Minibinder mutants against the ester cyclase of Streptacidiphilus pinicola

The target is the ester cyclase of Streptacidiphilus pinicola.

Target sequence: MGRGRPLTVEPLRTAVRDGLWRANPDLHMDVEWIAAHGDRVSAWCYGSGTHSATWVLPPSVGGFAGQALAPTGRRWRSACAVTYRIADGRIVDVWGIWDWLDLLSQVGVVTIGPSA

Starting binder: MFSRFRITEDEPFAYDEEEVERVVDDDDEEFDVNTIFSIILRLIVYLYNHGDPELASEAFPFLFFLLKEDPDEEDAKRIVKYIYKYIKRRRRR

Structure prediction before any mutation:
């Protein structure tokens, strides 16, 4: 039940700062809409970038975790959602979900569907 | 795409004008970074609800700076100043 217990900032910071931003220094985020409920605000976003440096994939990519992808030079755009929780006037949790399959397919690492 | 949803301005999302003005007007006061980013988030919610959802959407990615190992308090304060000055100008009209 990972969703019922919000992640700390560190795992997401490692995935974003040390992976996504390092490998895609031109990372850009477009927000399509923002929604909130209770103590949480979420945004539906599209991230984009150019895979121009070595990319060490985070644990959230499953079987690719820790694998280093040599730069492909490919541009990508994929969907993500990011959520913030506030308590006592402070941001206390941050977590995100990325469409990794779409992203990795665009940079040529993964093939989807009948490939035969 | 989904239609925009109204964000409630209940307690966690309402910004406190006195708190924001301390950040804007008192350059020497130190603030906890997580507090400053929560102010940015609350100002973004205000923009979304009160007629500038495009600026809210443009500002939302600045919250990613909280993910830096050592988020810069001064950069966060500049973001607060920018958003709050915009809000004050529109309210004067």
């Amino acid at each position: 039940m990972g969703r019922g217990r919000p992640l700390t900032v560190e795992p997401l910071r490692t995935a974003v700062r040390d992976g996504l931003w390092r490998a895609n220094p031109d990372l850009h985020m477009d927000v399509e809409w923002i929604a909130a409920h209770g103590d949480r605000v979420s945004a539906w976003c599209y991230g984009s970038g150019t895979h121009s440096a070595t990319w060490v994939l985070p644990p959230s990519v499953g079987g690719f975790a820790g694998q280093a992808l040599a730069p492909t030079g490919r541009r990508w755009r994929s969907a993500c959602a990011v959520t913030y929780r506030i308590a006592d006037g402070r941001i206390v949790d941050v977590w995100g979900i990325w469409d990794w399959l779409d992203l990795l397919s665009q940079v040529g690492v993964v093939t989807i569907g009948p490939s035969a | 795409m989904f239609s925009r949803f109204r964000i409630t301005e209940d307690e966690p999302f309402a910004y406190d004008e006195e708190e924001v003005e301390r950040v804007v007007d008192d350059d020497d006061e130190e603030f906890d970074v997580n507090t400053i980013f929560s102010i940015i988030l609350r100002l973004i919610v205000y923009l979304y609800n009160h007629g500038d959802p495009e600026l809210a959407s443009e500002a939302f990615p600045f919250l990613f700076f909280l993910l830096k190992e050592d988020p810069d308090e001064e950069d966060a304060k500049r973001i607060v100043k920018y958003i709050y000055k915009y809000i004050k100008r529109r309210r004067r009209r």

Nothing here is measured: all structures and effects on binding are computed predictions.

The Asp32Trp swap is predicted to leave the binder less able to bind the target. In the starting design, loop residue Asp32 forms a salt bridge with target Arg90. Tryptophan cannot supply that charge, which may be why the mutant has no reliable pose. The starting design remains the current lead.

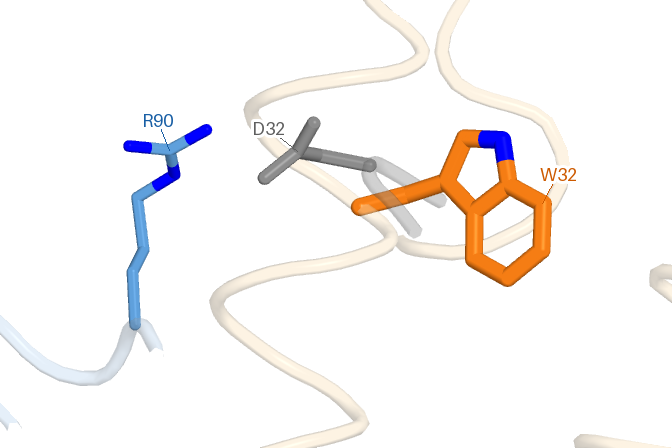
Asp32Trp laid onto the earlier pose near target Arg90, with the old side chain gray, the new one orange and the target blue. In every panel, a dashed line is a polar contact in that particular model; a bond that most other predictions lack is treated as absent in the text.

The predicted effect of Ala56Gln/Ser57Arg is to weaken binding. In binder helix 4, Ala56 has no steady contact and Ser57 only grazes target Val31. The mutant's placement is uncertain; the longer side chains may crowd this edge, but neither swap can be singled out.

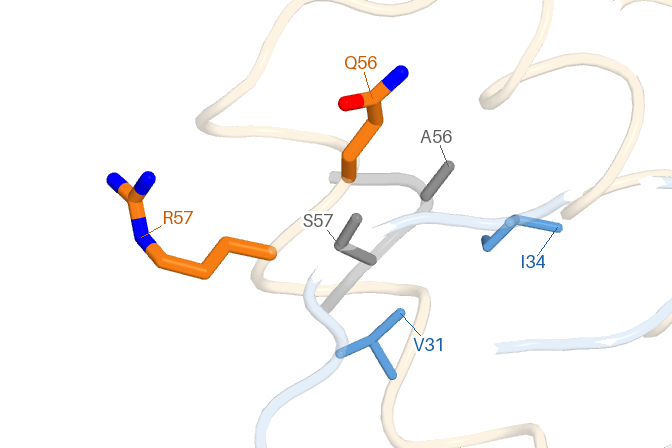
Ala56Gln/Ser57Arg laid onto the earlier pose, with target Val31 and Ile34.

The Met1Leu/Asn34Tyr mutant is expected to bind about as strongly as the current lead. Position 1 makes no lasting contact either way. In helix 3, Tyr34 rests against target Arg90 as asparagine does, and adds a backbone hydrogen bond to target Ile91 without evident benefit. Neither swap is kept.

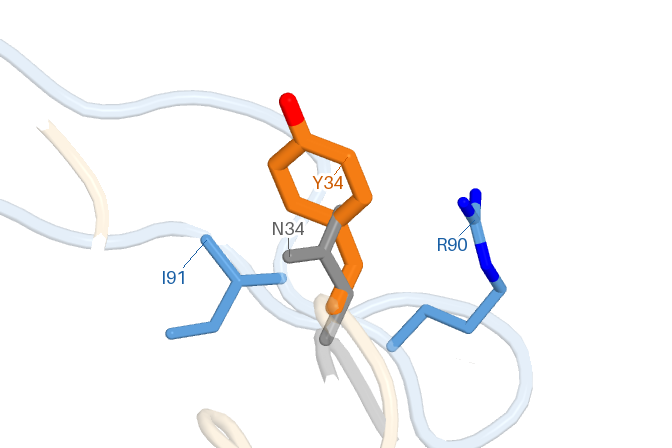
Asn34Tyr with target Arg90 and Ile91.

With Phe13Leu/Phe37Asn/Glu69Asn, affinity is predicted to decrease sharply. Beforehand, loop residue Phe13 covers target Ala36, Asp39, Arg40, Val41 and Ile86, Phe37 brushes target Ile91, and Glu69 pairs with target Arg17. The mutant gives up both rings and the charge together, so its lack of a clear pose cannot be traced to one swap.

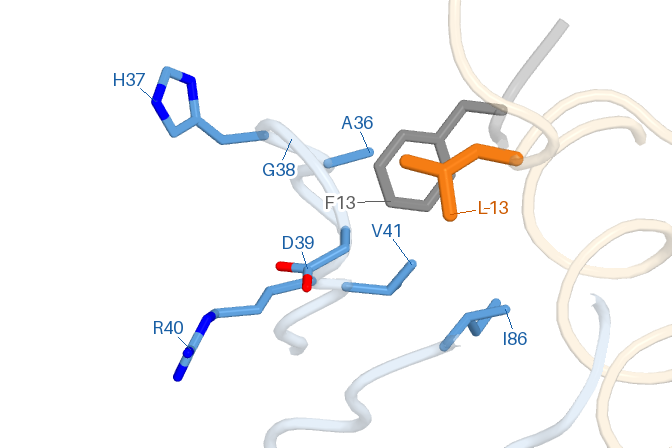
Phe13Leu with target Ala36 through Val41 and Ile86.

Under Tyr48Phe, predicted affinity goes down steeply. Tyr48, in helix 3, lies against target Ile34, and the mutant cannot be placed reliably. Only the hydroxyl is removed, which suggests that it matters, though the contacts do not show why.

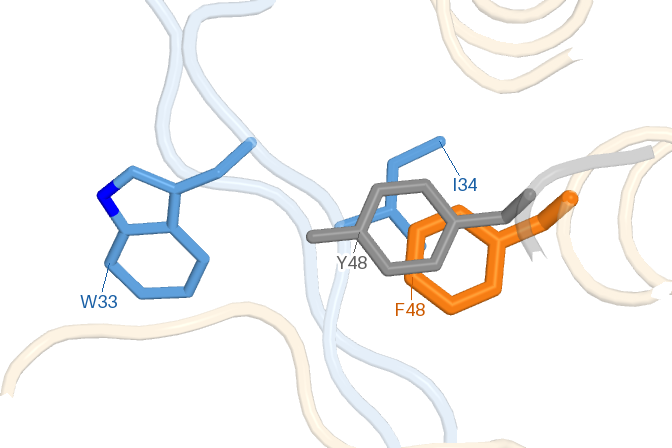
Tyr48Phe with target Trp33 and Ile34.

The Asp32Trp/Tyr48His/Leu63Phe mutant is predicted to be far less able to bind. The original residues meet target Arg90, Ile34 and Tyr84 respectively, and no dependable pose emerges without them. Asp32Trp is already unfavorable alone, and the other swaps may add to the damage.

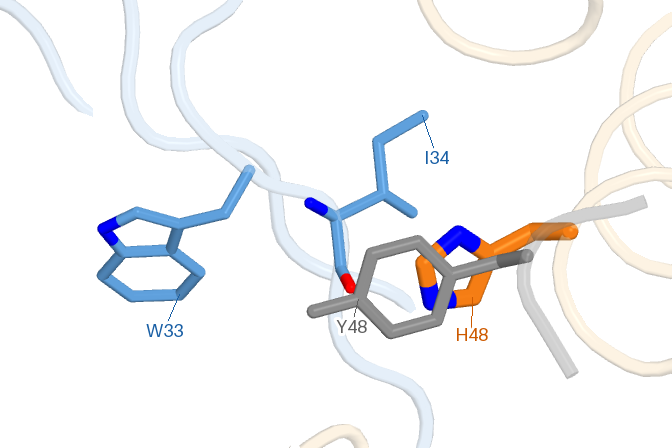
Tyr48His with target Trp33 and Ile34.

What Asn34Asp is expected to do to binding is weaken it. Asn34 leans on target Arg90, where a negative charge might seem welcome, yet the mutant has no trustworthy pose. The contacts leave this unexplained.

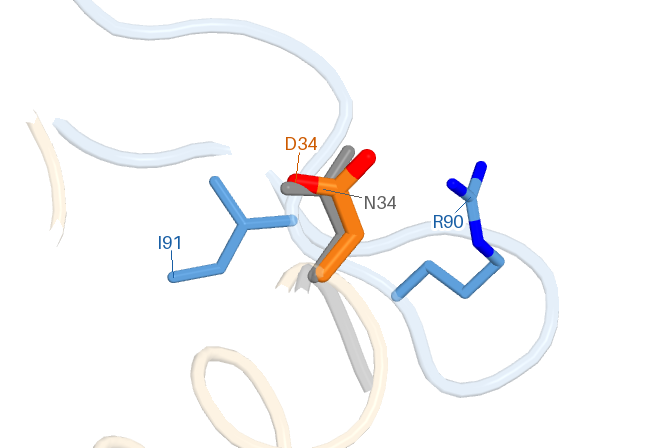
Asn34Asp laid onto the earlier pose, with target Arg90 and Ile91.

The Lys68Met mutant is predicted to bind more strongly. Lys68, in helix 4, offers only a backbone hydrogen bond to target Arg13. Methionine nestles against target Leu12, Arg13 and Val16 while its backbone bonds to target Arg17. An uncharged, greasy chain plausibly suits this arginine-flanked hydrophobic patch better than another positive charge. Nearby contacts rearrange, with binder Phe64 gaining a backbone hydrogen bond to target Tyr84. This becomes the current lead.

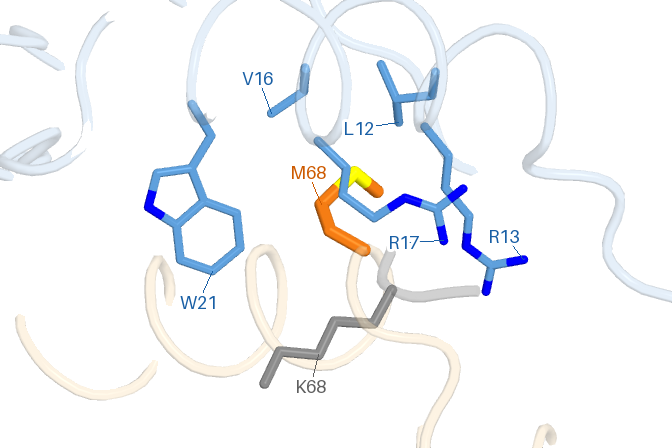
Lys68Met with target Leu12, Arg13, Val16, Arg17 and Trp21.

With Ser57Met/Phe65Tyr, affinity is expected to stay put. In helix 4, Met57 keeps target Val31 and reaches Ile34 too. Tyr65 retains target Trp21 and Met29 and hydrogen bonds to the latter's backbone, but loses target Leu27. Gains and losses may cancel, and the swaps are dropped.

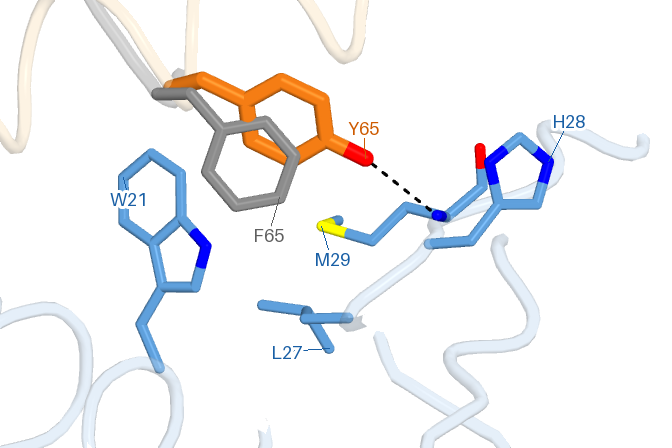
Phe65Tyr with target Trp21, Leu27, His28 and Met29.

Under Asn34Lys, predicted affinity holds about steady. Lysine preserves the current lead's packing against target Arg90 and backbone bond to target Ile91, but brings like charges together. The pose shifts, perhaps accommodating the repulsion. Asn34 stays.

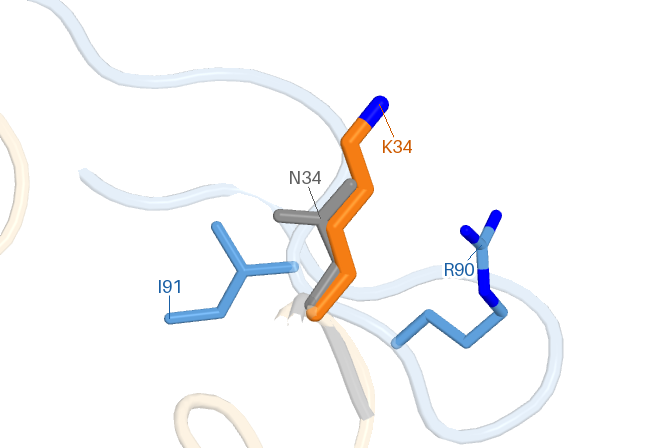
Asn34Lys with target Arg90 and Ile91, the old binder laid onto the new pose.

The Arg42Asp swap is predicted to leave the binder much less able to bind. Arg42, in helix 3, only skims target Ile86 and Gly89, too little to explain why the mutant has no settled pose. Reversing the charge might disturb the acidic binder's own fold.

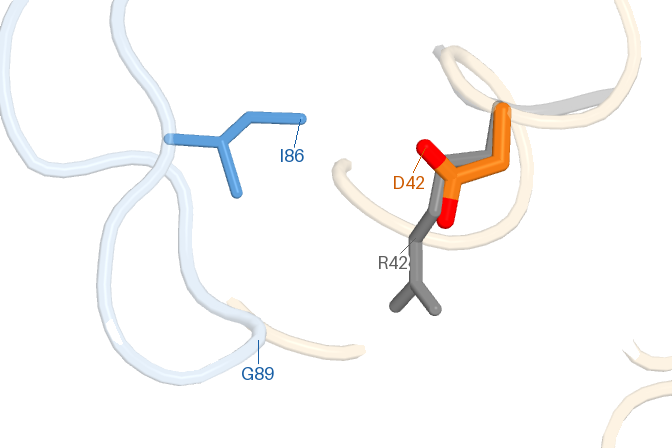
Arg42Asp laid onto the earlier pose, with target Ile86 and Gly89.

The computed effect of Phe60Met is to weaken binding greatly. From helix 4, Phe60 presses on the target's strands at Ile34, Ala43, Val82 and Tyr84, whereas methionine reaches only target Val31. A flexible chain apparently cannot cover this surface as a broad ring does.

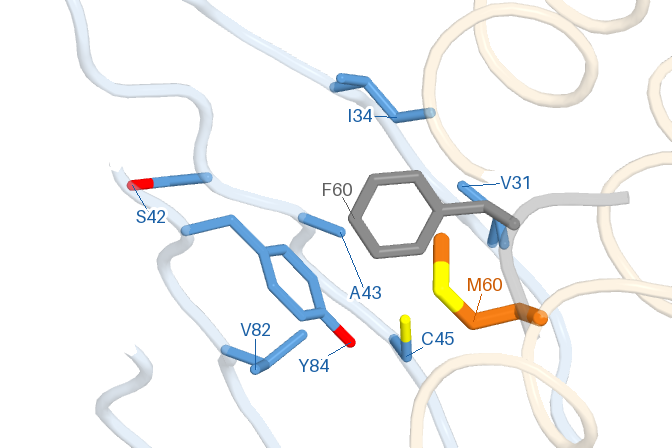
Phe60Met with target Val31, Ile34, Ala43, Val82 and Tyr84.

The Leu67Ile/Arg93Gln mutant is expected to bind more strongly. In helix 4, Ile67 keeps the backbone bond to target Arg13 and the contact with target Tyr84, and adds target Val94. Position 93, the binder's last residue, has no steady contact either way. Isoleucine's branching may fit better, but neither swap is tried alone. Both pass into the current lead.

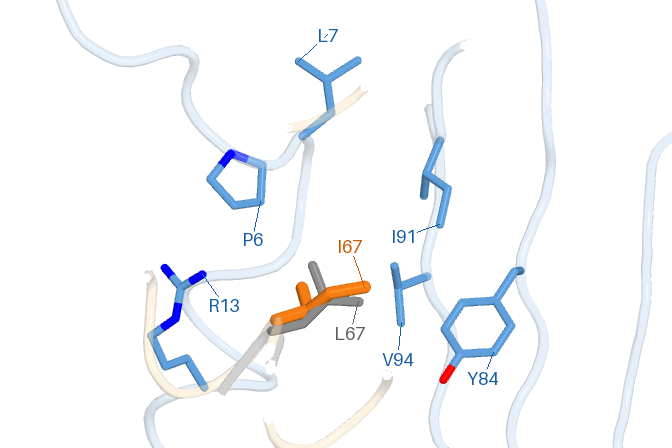
Leu67Ile with target Arg13, Tyr84, Ile91 and Val94.

With Phe60Tyr, affinity is predicted to increase. The ring stays on target Ile34, Ala43 and Tyr84, trades target Val41, Ser42 and Val82 for Val31 and Cys45, and now hydrogen bonds to Tyr84 through the side chain instead of the backbone. Tyrosine seems to preserve the aromatic coverage that methionine lacks while adding a polar anchor. The swap joins the current lead.

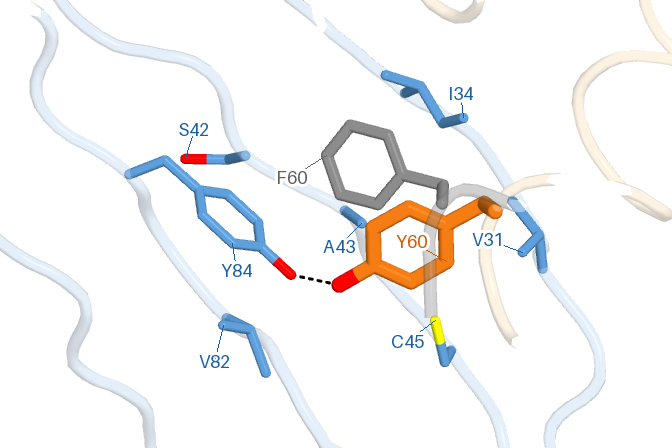
Phe60Tyr with target Val31, Ile34, Ala43, Cys45 and Tyr84.

Under Ile7Leu, modelled affinity holds roughly steady. This loop position loses its touch on target Ala35, while binder Asn34 and Phe37 pick up the target's Leu7. The lost contact looks dispensable or compensated, and the swap is not kept.

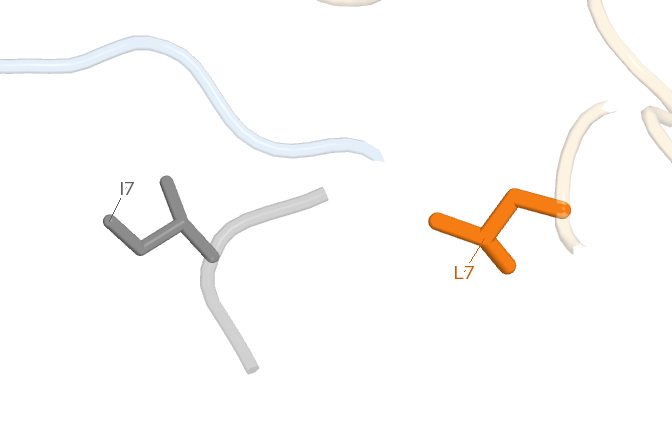
Ile7Leu, the old binder laid onto the new pose, with no target residue close enough to draw.

The Glu9Lys/Thr35Val/Tyr60Met mutant is expected to be far less able to bind. Loop position 9 stays off the interface, and Val35 in helix 3 settles against target Arg90, which threonine hardly reaches. Met60 keeps target Val31 and Ile34 but loses Ala43, Cys45 and Tyr84, hydrogen bond included. Given Phe60Met, losing the ring is the likeliest cause, though the other swaps may contribute.

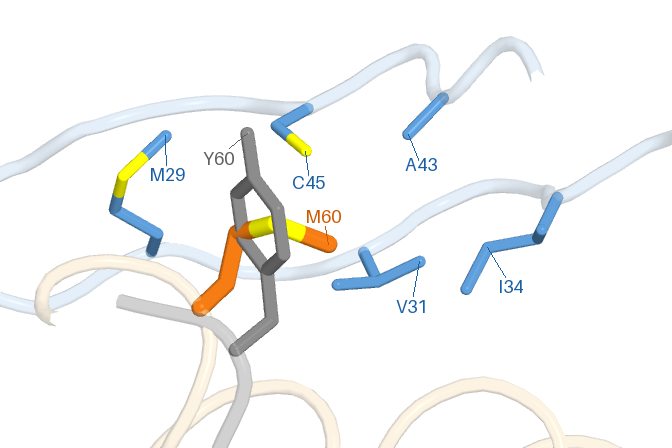
Tyr60Met with target Val31, Ile34, Ala43 and Cys45, the old binder laid onto the new pose.

What Ile7Val/Phe65Val is predicted to do to binding is weaken it severely. Val7 lets go of target Ala35. Phe65 spans target Trp21, Leu27 and Met29, of which valine retains only Trp21. Since Ile7Leu sheds the same loop contact harmlessly, suspicion falls on the smaller side chain at 65.

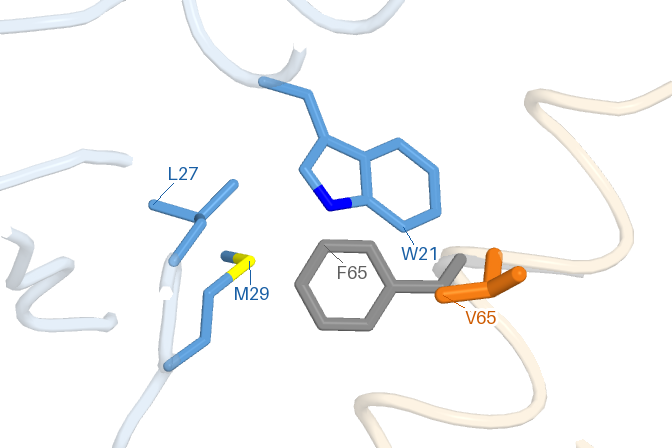
Phe65Val with target Trp21, Leu27 and Met29.

The Phe62Asp/Asp75Glu/Val80Ala mutant is predicted to bind more strongly. Position 62 in helix 4 and positions 75 and 80 in helix 5 have no steady target contact before or after. Elsewhere, binder Pro61 regains target Val31, and binder Asp70 nears the like-charged target Glu10. The contacts do not account for the gain, and all three swaps enter the current lead.

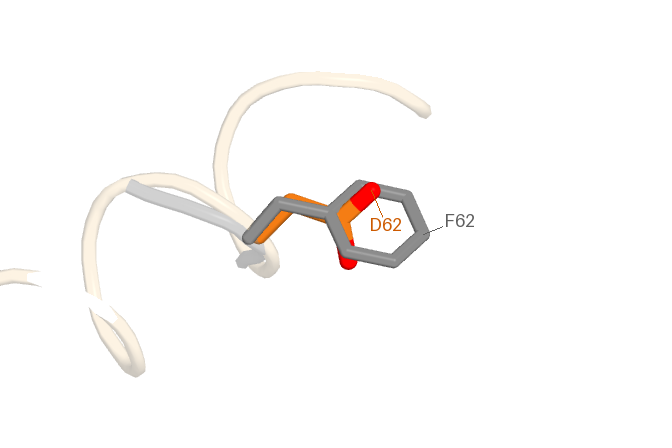
Phe62Asp, with no target residue near enough to draw.

With Arg42Leu/Phe64Lys, affinity is expected to decrease sharply. Arg42 is at the fringe of the interface, while Phe64, in helix 4, sits among target Val16, Met29 and Val82. The mutant has no convincing pose. Burying a charge in that hydrophobic patch is likely costly, but position 42 is also sensitive, so either swap could be responsible.

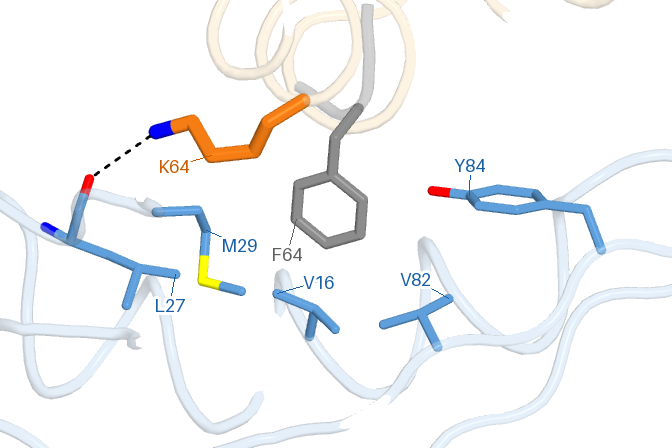
Phe64Lys with target Val16, Leu27, Met29, Val82 and Tyr84.

The best design overall carries Phe60Tyr/Phe62Asp/Leu67Ile/Lys68Met/Asp75Glu/Val80Ala/Arg93Gln. It is predicted to bind far better than the start, with a confidently modelled interface.

Final binder: MFSRFRITEDEPFAYDEEEVERVVDDDDEEFDVNTIFSIILRLIVYLYNHGDPELASEAYPDLFFLIMEDPDEEEAKRIAKYIYKYIKRRRRQ

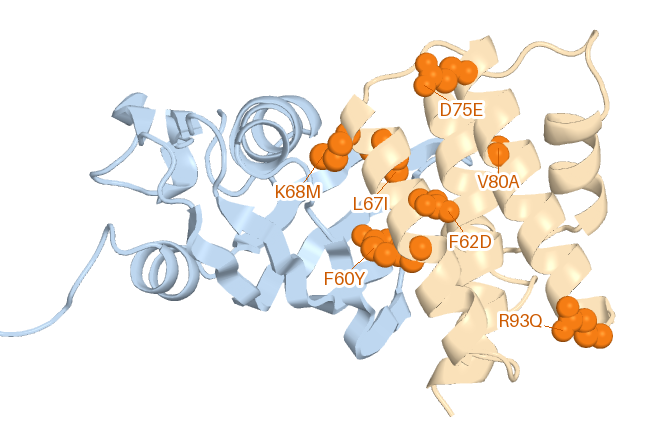
The final complex, with the target pale blue, the binder pale orange and side chains that differ from the start as orange spheres.

The predictions favor a binder that lays a hydrophobic face of helix 4 across the target's strands and neighboring helix. Position 60 wants an aromatic ring, with tyrosine the best tried, covering target Ile34 and Ala43 and hydrogen bonding to target Tyr84. Large rings also appear to suit position 64, against target Val16, Met29 and Val82, and position 65, against target Trp21. Methionine is preferred to lysine at 68, beside target Leu12, Arg13 and Val16, and isoleucine fits at 67, though its separate effect is unknown.

Around that core, the predictions favor keeping Tyr48 against target Trp33 and Ile34, Asp32 paired with target Arg90, and Arg42 despite its sparse contacts. Phe13, on target Ala36 and Val41, is probably worth keeping too. Position 34 accepts asparagine, tyrosine or lysine but fares worse with aspartate. The clearest things to avoid are methionine at 60, phenylalanine at 48, aspartate at 42 and tryptophan at 32. Combined swaps also argue against a charge at 64 or a small side chain at 65.